Q: What is the target, and where does the binder meet it?

A: It is a DUF7718 domain-containing protein from the Microgenomates group, possibly just one domain of it. The site is made of strands, neighbouring loops and part of a helix. All structures and binding effects here come from computation, not measurement.

Q: The binder is a 72-residue minibinder, and these are the starting sequences.

Target: MGNKSKFRHSKGKNLEKRLLIPVKPNRKIKEEKNETVTRRFYLSDSDRIIYSYEIDQKGVIQKVVDVSYDININGKWITIMRYDSKHGFLHRHMRVSLDNPSDTPTTIGVRKRGKPHSWLTWARKDVSKNFLNYRTGFFKRSKIRDLY

Binder: MKPKTPKEKKAFDLILKRAKAQGLDKDQISDAQQLYAARNGPEAVKLPNSKGADNKNDPAYQVMLEVEKELA

Modelled complex:
């Protein structure tokens, strides 16, 4: 049940008081609230993509929140690579190794300046096409062989 | 998820039935169907360094395995 976020219930109720909006009764304000959608796509029984994006009311993708490539090691899912677009550019983060969870971020170049839909598609395709290489590199850096 | 073969359609229907009977939610049903397709579908990929995940505690994975065995 990874799609249910408990933190939506933990939005501070004190913040609700501070965000009181003087709204006229009987008038539905058109809120431009983006919705976050999270999806899973399994590449194998031990490799998956989890990706999240924000859409507007018309279903148009406004932001790539995260595109993660996870591997399963001994029953635990470990993210070894992810993309996000937090600063207006698509960034790739590579986990160094199993023992070193530090990320090494790389800005994906200016040729990836597109709409968020294009970034999401590109990131998902990159993982789908190349996950065996990313997996192999991670195992090498982690000194993992056929241990699982 | 749309099945790509008649065998996948049968598996997905069985997964839906068994998962609902166990109280699994929509996401767990989707996971089980995707896992079946990833292991048994026409685009299944065999990984040279993977013996498969040890997912004994994942009920979606277990439902998928039960259906895989039944349809073997």
């Amino acid at each position: 049940m990874g799609n249910k976020s408990k933190f939506r219930h933990s939005k501070g109720k004190n913040l609700e008081k501070r965000l009181l909006i003087p709204v006229k009764p009987n008038r539905k304000i058109k809120e431009e609230k983006n919705e976050t959608v999270t999806r899973r796509f399994y590449l194998s029984d031990s490799d998956r993509i989890i990706y999240s994006y924000e859409i507007d009311q018309k279903g148009v993708i406004q932001k790539v929140v995260d595109v993660s490539y996870d591997i399963n090691i001994n029953g635990k899912w470990i993210t070894i690579m992810r993309y996000d677009s937090k600063h207006g550019f698509l960034h790739r983060h590579m986990r160094v190794s199993l023992d070193n969870p530090s990320d090494t971020p790389t800005t994906i170049g200016v040729r990836k300046r597109g709409k968020p839909h294009s970034w999401l598609t590109w990131a998902r395709k990159d993982v789908s096409k190349n996950f065996l290489n990313y997996r192999t590199g991670f195992f090498k850096r982690s000194k993992i062989r056929d241990l699982y | 998820m749309k099945p790509k073969t008649p065998k996948e359609k049968k598996a997905f229907d069985l997964i839906l039935k068994r998962a609902k009977a166990q109280g699994l939610d929509k996401d767990q049903i989707s996971d089980a169907q995707q896992l079946y397709a990833a292991r048994n579908g026409p685009e299944a990929v065999k990984l040279p360094n993977s013996k498969g995940a040890d997912n004994k505690n994942d009920p979606a994975y277990q439902v998928m395995l039960e259906v895989e065995k039944e349809l073997a």

How do they fit together?

A: The binder's second helix lies along the target's Arg40, Tyr42, Ser44 and Asp45, and its third helix also reaches Asp45. The binder loop between them meets the target's Ser46, Asn72, Leu132 and Tyr148. Each step swaps residues in the binder and is compared with the template, the leading design at that point.

Q: The first step is Q34V with A38S, both in the second helix. What happens?

A: Gln34 hydrogen-bonds to the backbone of the target's Arg40 and Tyr42, while Ala38 rests against its Ser44. The pair is predicted to bind far worse, with no reliable placement. Valine's side chain cannot form hydrogen bonds, a likely cost, though the serine may contribute.

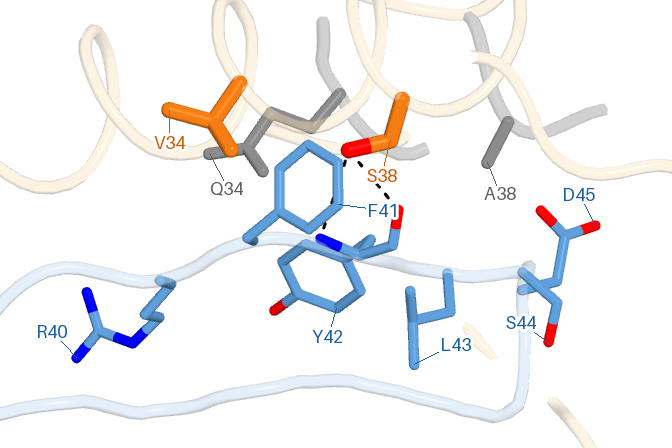
Q34V and A38S near the target's Arg40, Tyr42 and Ser44, with old side chains gray, new ones orange and target residues blue. Here and below, any dashes link polar atoms that lie close in one sampled model; some don't hold up in repeat predictions, and the text doesn't count them.

Q: What about Y61W, in the third helix?

A: Tyr61 hydrogen-bonds to the target's Asp45. The swap is predicted to stabilize the complex and enters the template. Trp61 lies against Asp45 without that bond, so its broader ring may be the more useful feature. In the binder's loop, Pro48 gains contact with the target's Tyr148, while Ala53 leaves the target's Asn72.

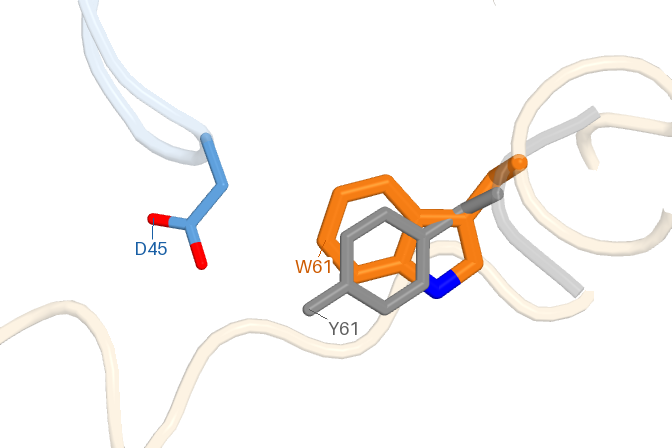
Y61W beside the target's Asp45.

Q: And N49D, in the loop?

A: Asn49 only brushes the target's Ser46. Even so, the variant is predicted to bind much worse, and its position becomes uncertain. So light a contact does not explain this; perhaps the negative charge disturbs the loop or suits its surroundings poorly.

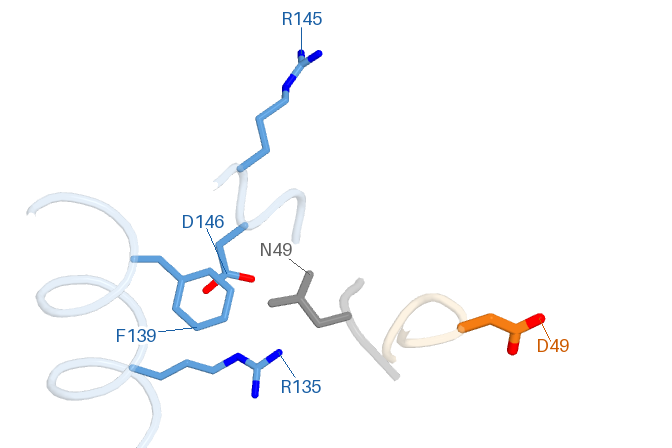
N49D with the target's Arg135, Phe139, Arg145 and Asp146.

Q: How do D27S and Q34A fare together?

A: In the second helix, Asp27 grazes the target's Arg40, and Gln34 bonds to the target backbone while leaning on its Phe41 and Tyr42. The pair is predicted to destabilize the complex severely, leaving no dependable arrangement. Losing the glutamine's hydrogen bonds is again a plausible cause, but it is not isolated here.

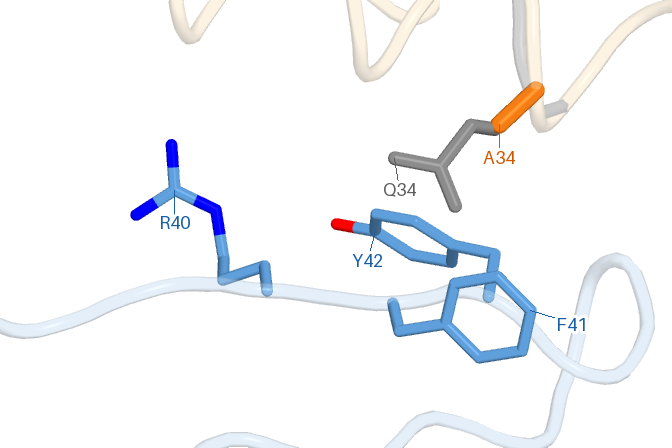
Q34A beside the target's Arg40, Phe41 and Tyr42.

Q: What comes of K51F with N55Q, in the loop?

A: Lys51 has no consistent partner in this template, and Asn55 hydrogen-bonds to the target's Asn72. This design is predicted to bind better, so both swaps carry forward. Each new residue lightly touches the target's Asp45 and Asn72, and Phe51 also skims its Ser46. These faint contacts explain little, and neither swap can take the credit alone.

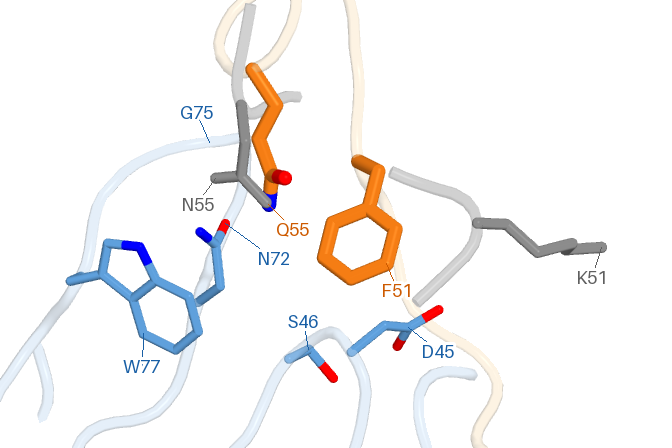
K51F and N55Q near the target's Asp45, Ser46 and Asn72.

Q: Next come L35I and N49I. What do they do?

A: Leu35, in the second helix, nestles against the target's Tyr42 and Asp45, and Asn49 now hydrogen-bonds to the target's Arg135. Together the swaps are predicted to bind far worse, and the binder cannot be placed with confidence. Isoleucine cannot make the bond at 49, and its branching near the backbone may fit poorly at 35. Either could be responsible.

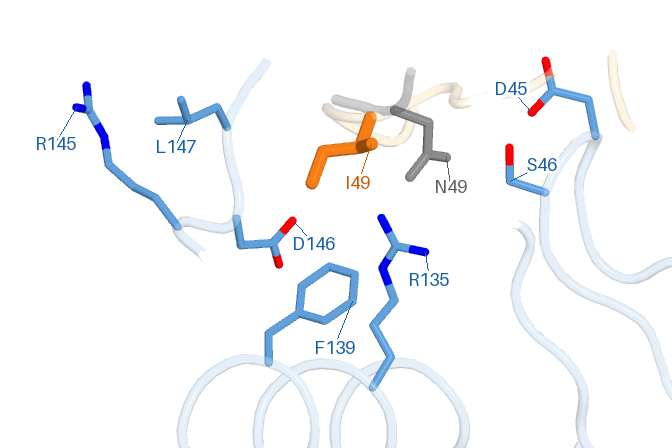
N49I with the target's Ser46, Arg135 and Leu147.

Q: What about L47D?

A: Leu47, in the loop, sits against Leu132 in the target's helix. The swap is predicted to destabilize the complex greatly. Asp47 keeps only a marginal contact with the target's Arg135. Opposite charges might seem attractive, but they apparently do not make up for losing a hydrophobic contact.

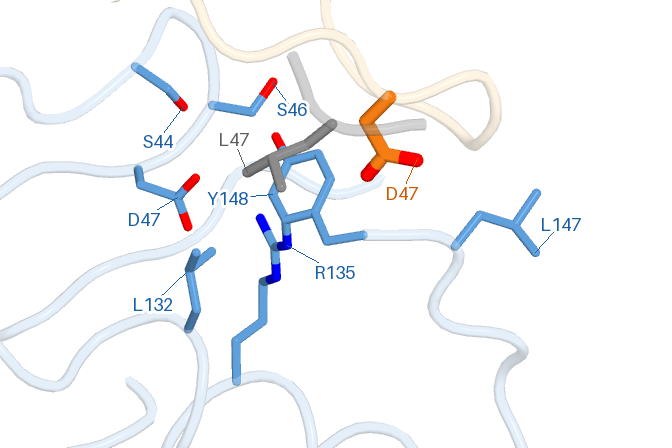
L47D near the target's Leu132 and Arg135.

Q: And D27M?

A: Asp27 is only just within reach of the target's Arg40. With methionine, the design is predicted to bind better and becomes the template. Met27 makes fuller contact with Arg40. Arginine has a hydrocarbon stalk beneath its charged tip, and a long, flexible, nonpolar side chain probably fits along it well.

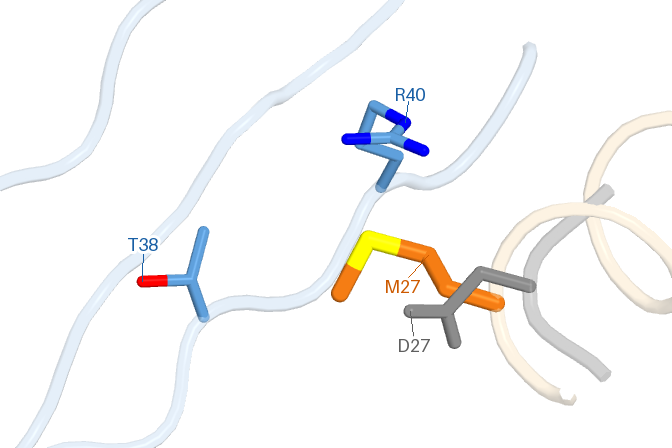
D27M beside the target's Thr38 and Arg40.

Q: How does M27F do alongside D31N?

A: Met27 lies against the target's Arg40, while Asp31, a helical turn away, forms a salt bridge with that arginine and touches the target's Tyr42. The combination is predicted to bind much worse, with no trustworthy docking. Neutral asparagine cannot keep the salt bridge, and a rigid ring may fit less well than methionine, but the two effects cannot be separated.

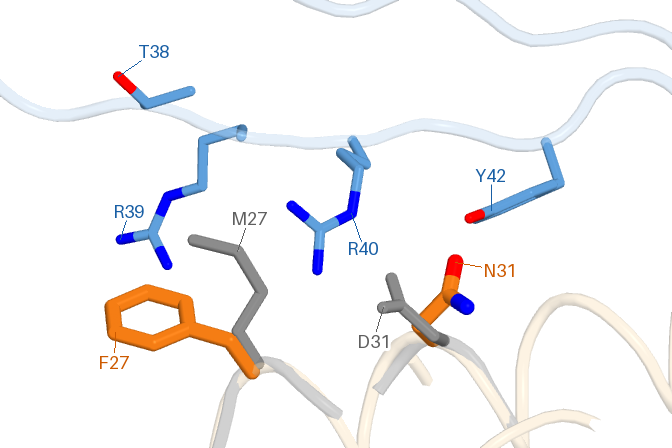
M27F and D31N with the target's Thr38, Arg40 and Tyr42.

Q: What happens with L35F and W61Y?

A: Leu35 contacts the target's Tyr42 and Asp45, and Trp61 also covers Asp45. The pair is predicted to destabilize the complex substantially. Yet Phe35 keeps both partners, and Tyr61 touches and hydrogen-bonds to Asp45. The binder's loop even gains contacts with the target's Ile144 and Tyr148, so the contacts do not account for the result. Undoing Y61W probably costs something, and phenylalanine may be too bulky at 35.

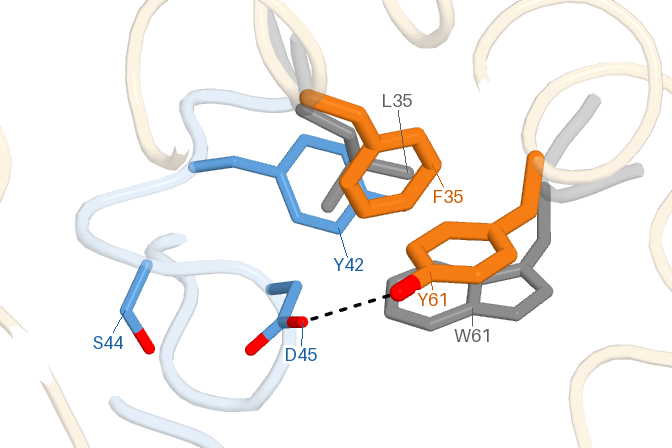
L35F and W61Y around the target's Tyr42, Ser44 and Asp45.

Q: And the loop swaps V45I and G52N?

A: Val45 skims the target's Leu43 and Ser44, and Gly52 skims its Ser46. These swaps are predicted to stabilize the complex, and both join the template. Ile45 just reaches the target's Phe131, while Asn52 has no lasting partner. The benefit might come from the loop's shape, since replacing glycine restricts a backbone, but the contacts identify no cause.

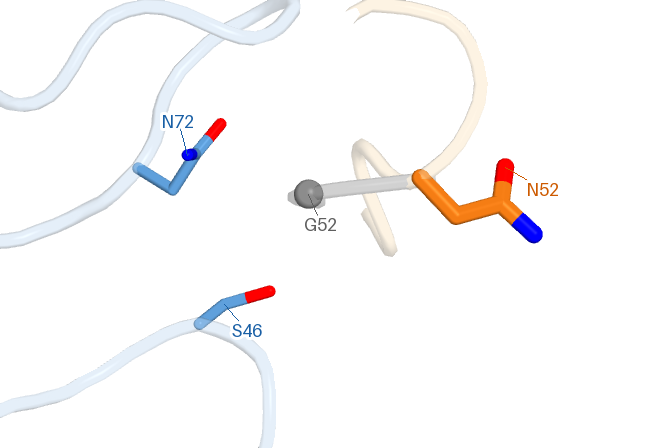
G52N near the target's Ser46 and Asn72.

Q: What does L35S do?

A: Leu35 still rests on the target's Tyr42 and Asp45. With serine there, the design is predicted to bind far worse. The binder adopts a different orientation, in which Ser35 hydrogen-bonds to the backbone of Tyr42. The small polar side chain probably cannot supply the packing that holds the helix in place.

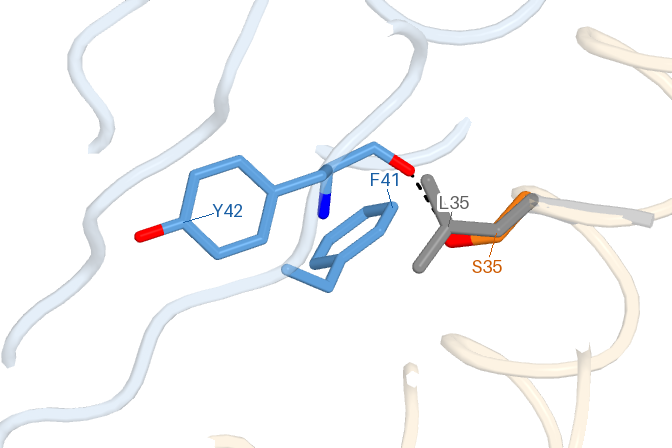
L35S beside the target's Phe41 and Tyr42.

Q: How about M27D with N49D?

A: Met27 leans on the target's Arg40, and Asn49 now grazes the target's Leu147. The pair is predicted to destabilize the complex sharply. Asp27 hardly reaches Arg40, Asp49 has no regular partner, and the binder shifts. Its Asn52 gains a hydrogen bond to the target's Asp45, but its Phe51 loses the target's Ile73. Both swaps probably hurt, since earlier single swaps disfavored aspartate at each position.

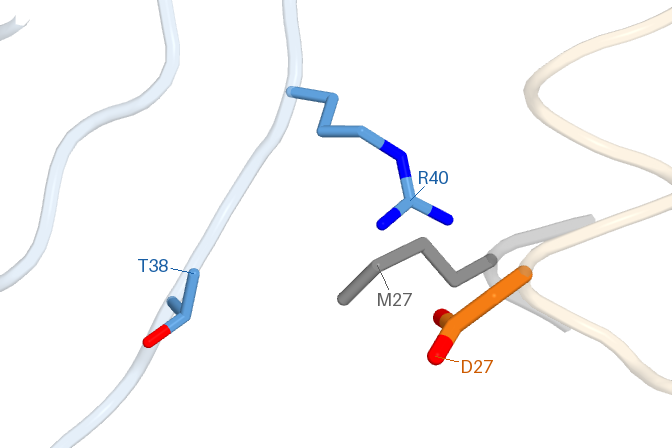
M27D with the target's Thr38 and Arg40.

Q: What about Q34L?

A: Gln34 bonds to the backbone of the target's Arg40 and Tyr42 and lies against Tyr42. Leucine is predicted to bind much worse, and no convincing placement emerges. This step isolates the position. Leucine offers similar bulk without the amide, which suggests that hydrogen bonding to the target's strand is what matters, as the valine and alanine variants also imply.

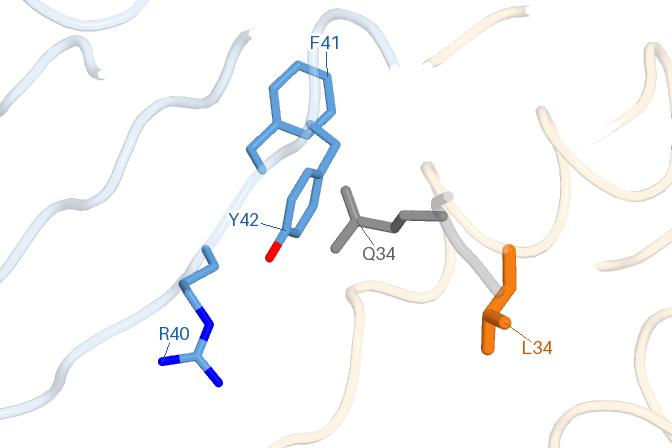
Q34L beside the target's Arg40, Phe41 and Tyr42.

Q: And L35R?

A: Leu35 fits against the target's Tyr42 and Asp45. The variant is predicted to bind worse, though by less than with serine. Arg35 keeps both contacts, reaches the target's Trp77 and hydrogen-bonds to the backbone of Asp45. Its stalk may partly stand in for leucine, while confining a flexible, charged group could outweigh the extra contacts.

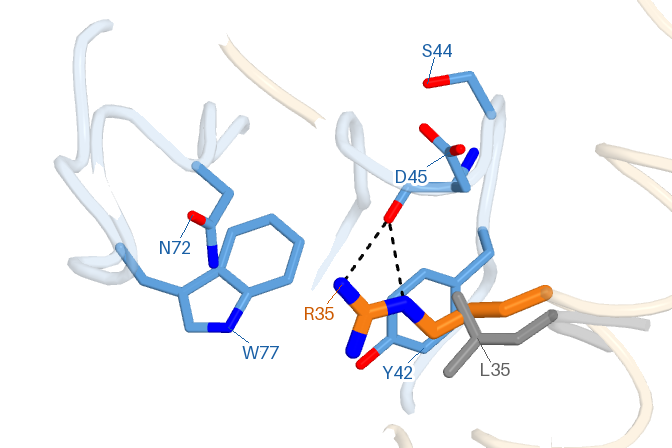
L35R among the target's Tyr42, Asp45 and Trp77.

Q: What follows from R39S, also in the second helix?

A: Arg39 lies against the target's Asp45 and forms a salt bridge with it. The swap is predicted to destabilize the complex severely, leaving the binder without a well-defined position. Serine has neither the charge nor the reach, so the lost pairing is the likely reason.

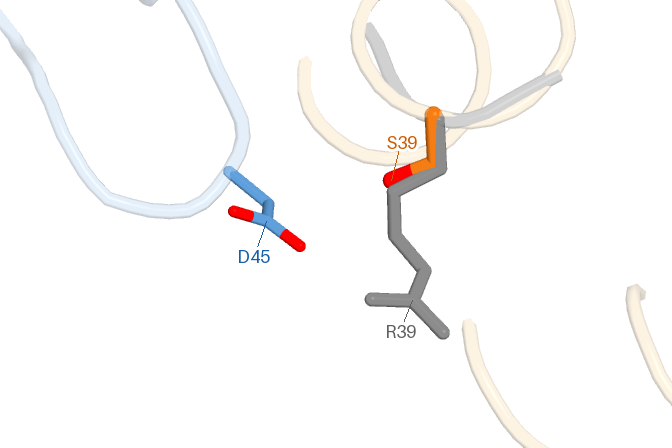
R39S beside the target's Asp45.

Q: How do R39L and L47E fare?

A: Arg39 pairs with the target's Asp45, and Leu47 now rests against the target's Arg135. This design is predicted to bind far worse. The binder sits differently, and neither new residue holds a contact with the target. Each swap echoes an earlier loss, removing the positive charge at 39 or putting an acid at 47, so both may contribute.

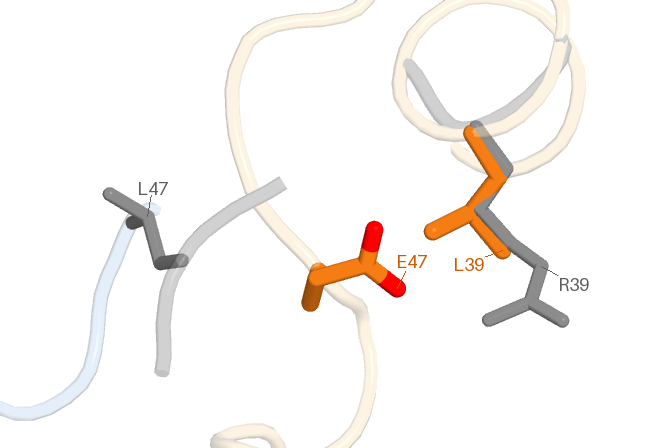
Close-up of R39L and L47E on the binder.

Q: And F51Y?

A: Phe51 has settled against the target's Asn72 and Ile73. Tyrosine is predicted to bind about equally well, and the template keeps phenylalanine. Tyr51 has no persistent partner, while the binder's Ile45 gains firmer contact with the target's Phe131. The loop may be trading one contact for another.

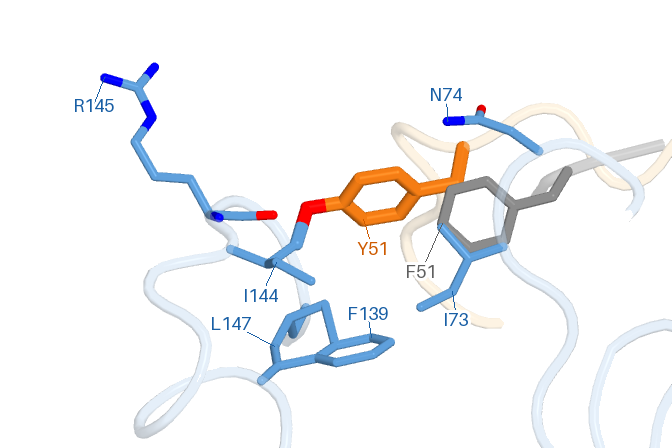
F51Y with the target's Ile73, Asn74 and Phe139.

Q: Which design comes out ahead overall?

A: The template carrying D27M, V45I, K51F, G52N, N55Q and Y61W. It is predicted to bind far better than the start, with a confidently modelled interface.

Final binder: MKPKTPKEKKAFDLILKRAKAQGLDKMQISDAQQLYAARNGPEAIKLPNSFNADQKNDPAWQVMLEVEKELA

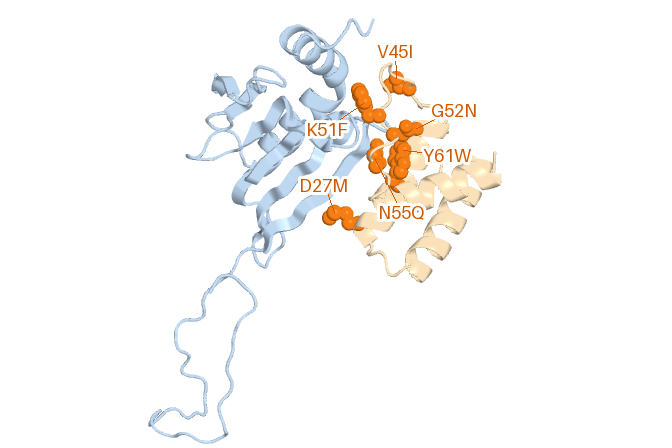
The whole final complex, with the target pale blue, the binder pale orange and side chains that differ from the start as orange spheres.

Q: What does this target want from a binder?

A: The predictions favor a helix held along the target's stretch from Arg40 to Asp45. On the binder, that means Gln34 to hydrogen-bond with the strand backbone, Leu35 to fit against Tyr42 and Asp45, and a positive Arg39 to pair with Asp45. They also favor flexible, nonpolar Met27 against the target's Arg40 and a broad Trp61 against its Asp45. The binder's acidic Asp31 and small Ala38 look worth keeping, though each is changed only alongside another swap.

In the binder's loop, the predictions favor hydrophobic Leu47, which ends up against the target's Arg135, and neutral Asn49. Position 51 accepts either phenylalanine or tyrosine, and the paired gains involving 45, 51, 52 and 55 cannot be assigned to single residues.

They argue against nonpolar replacements at binder position 34, serine or arginine at 35, loss of the charge at 39, and aspartate at 27, 47 or 49, even with a target arginine nearby.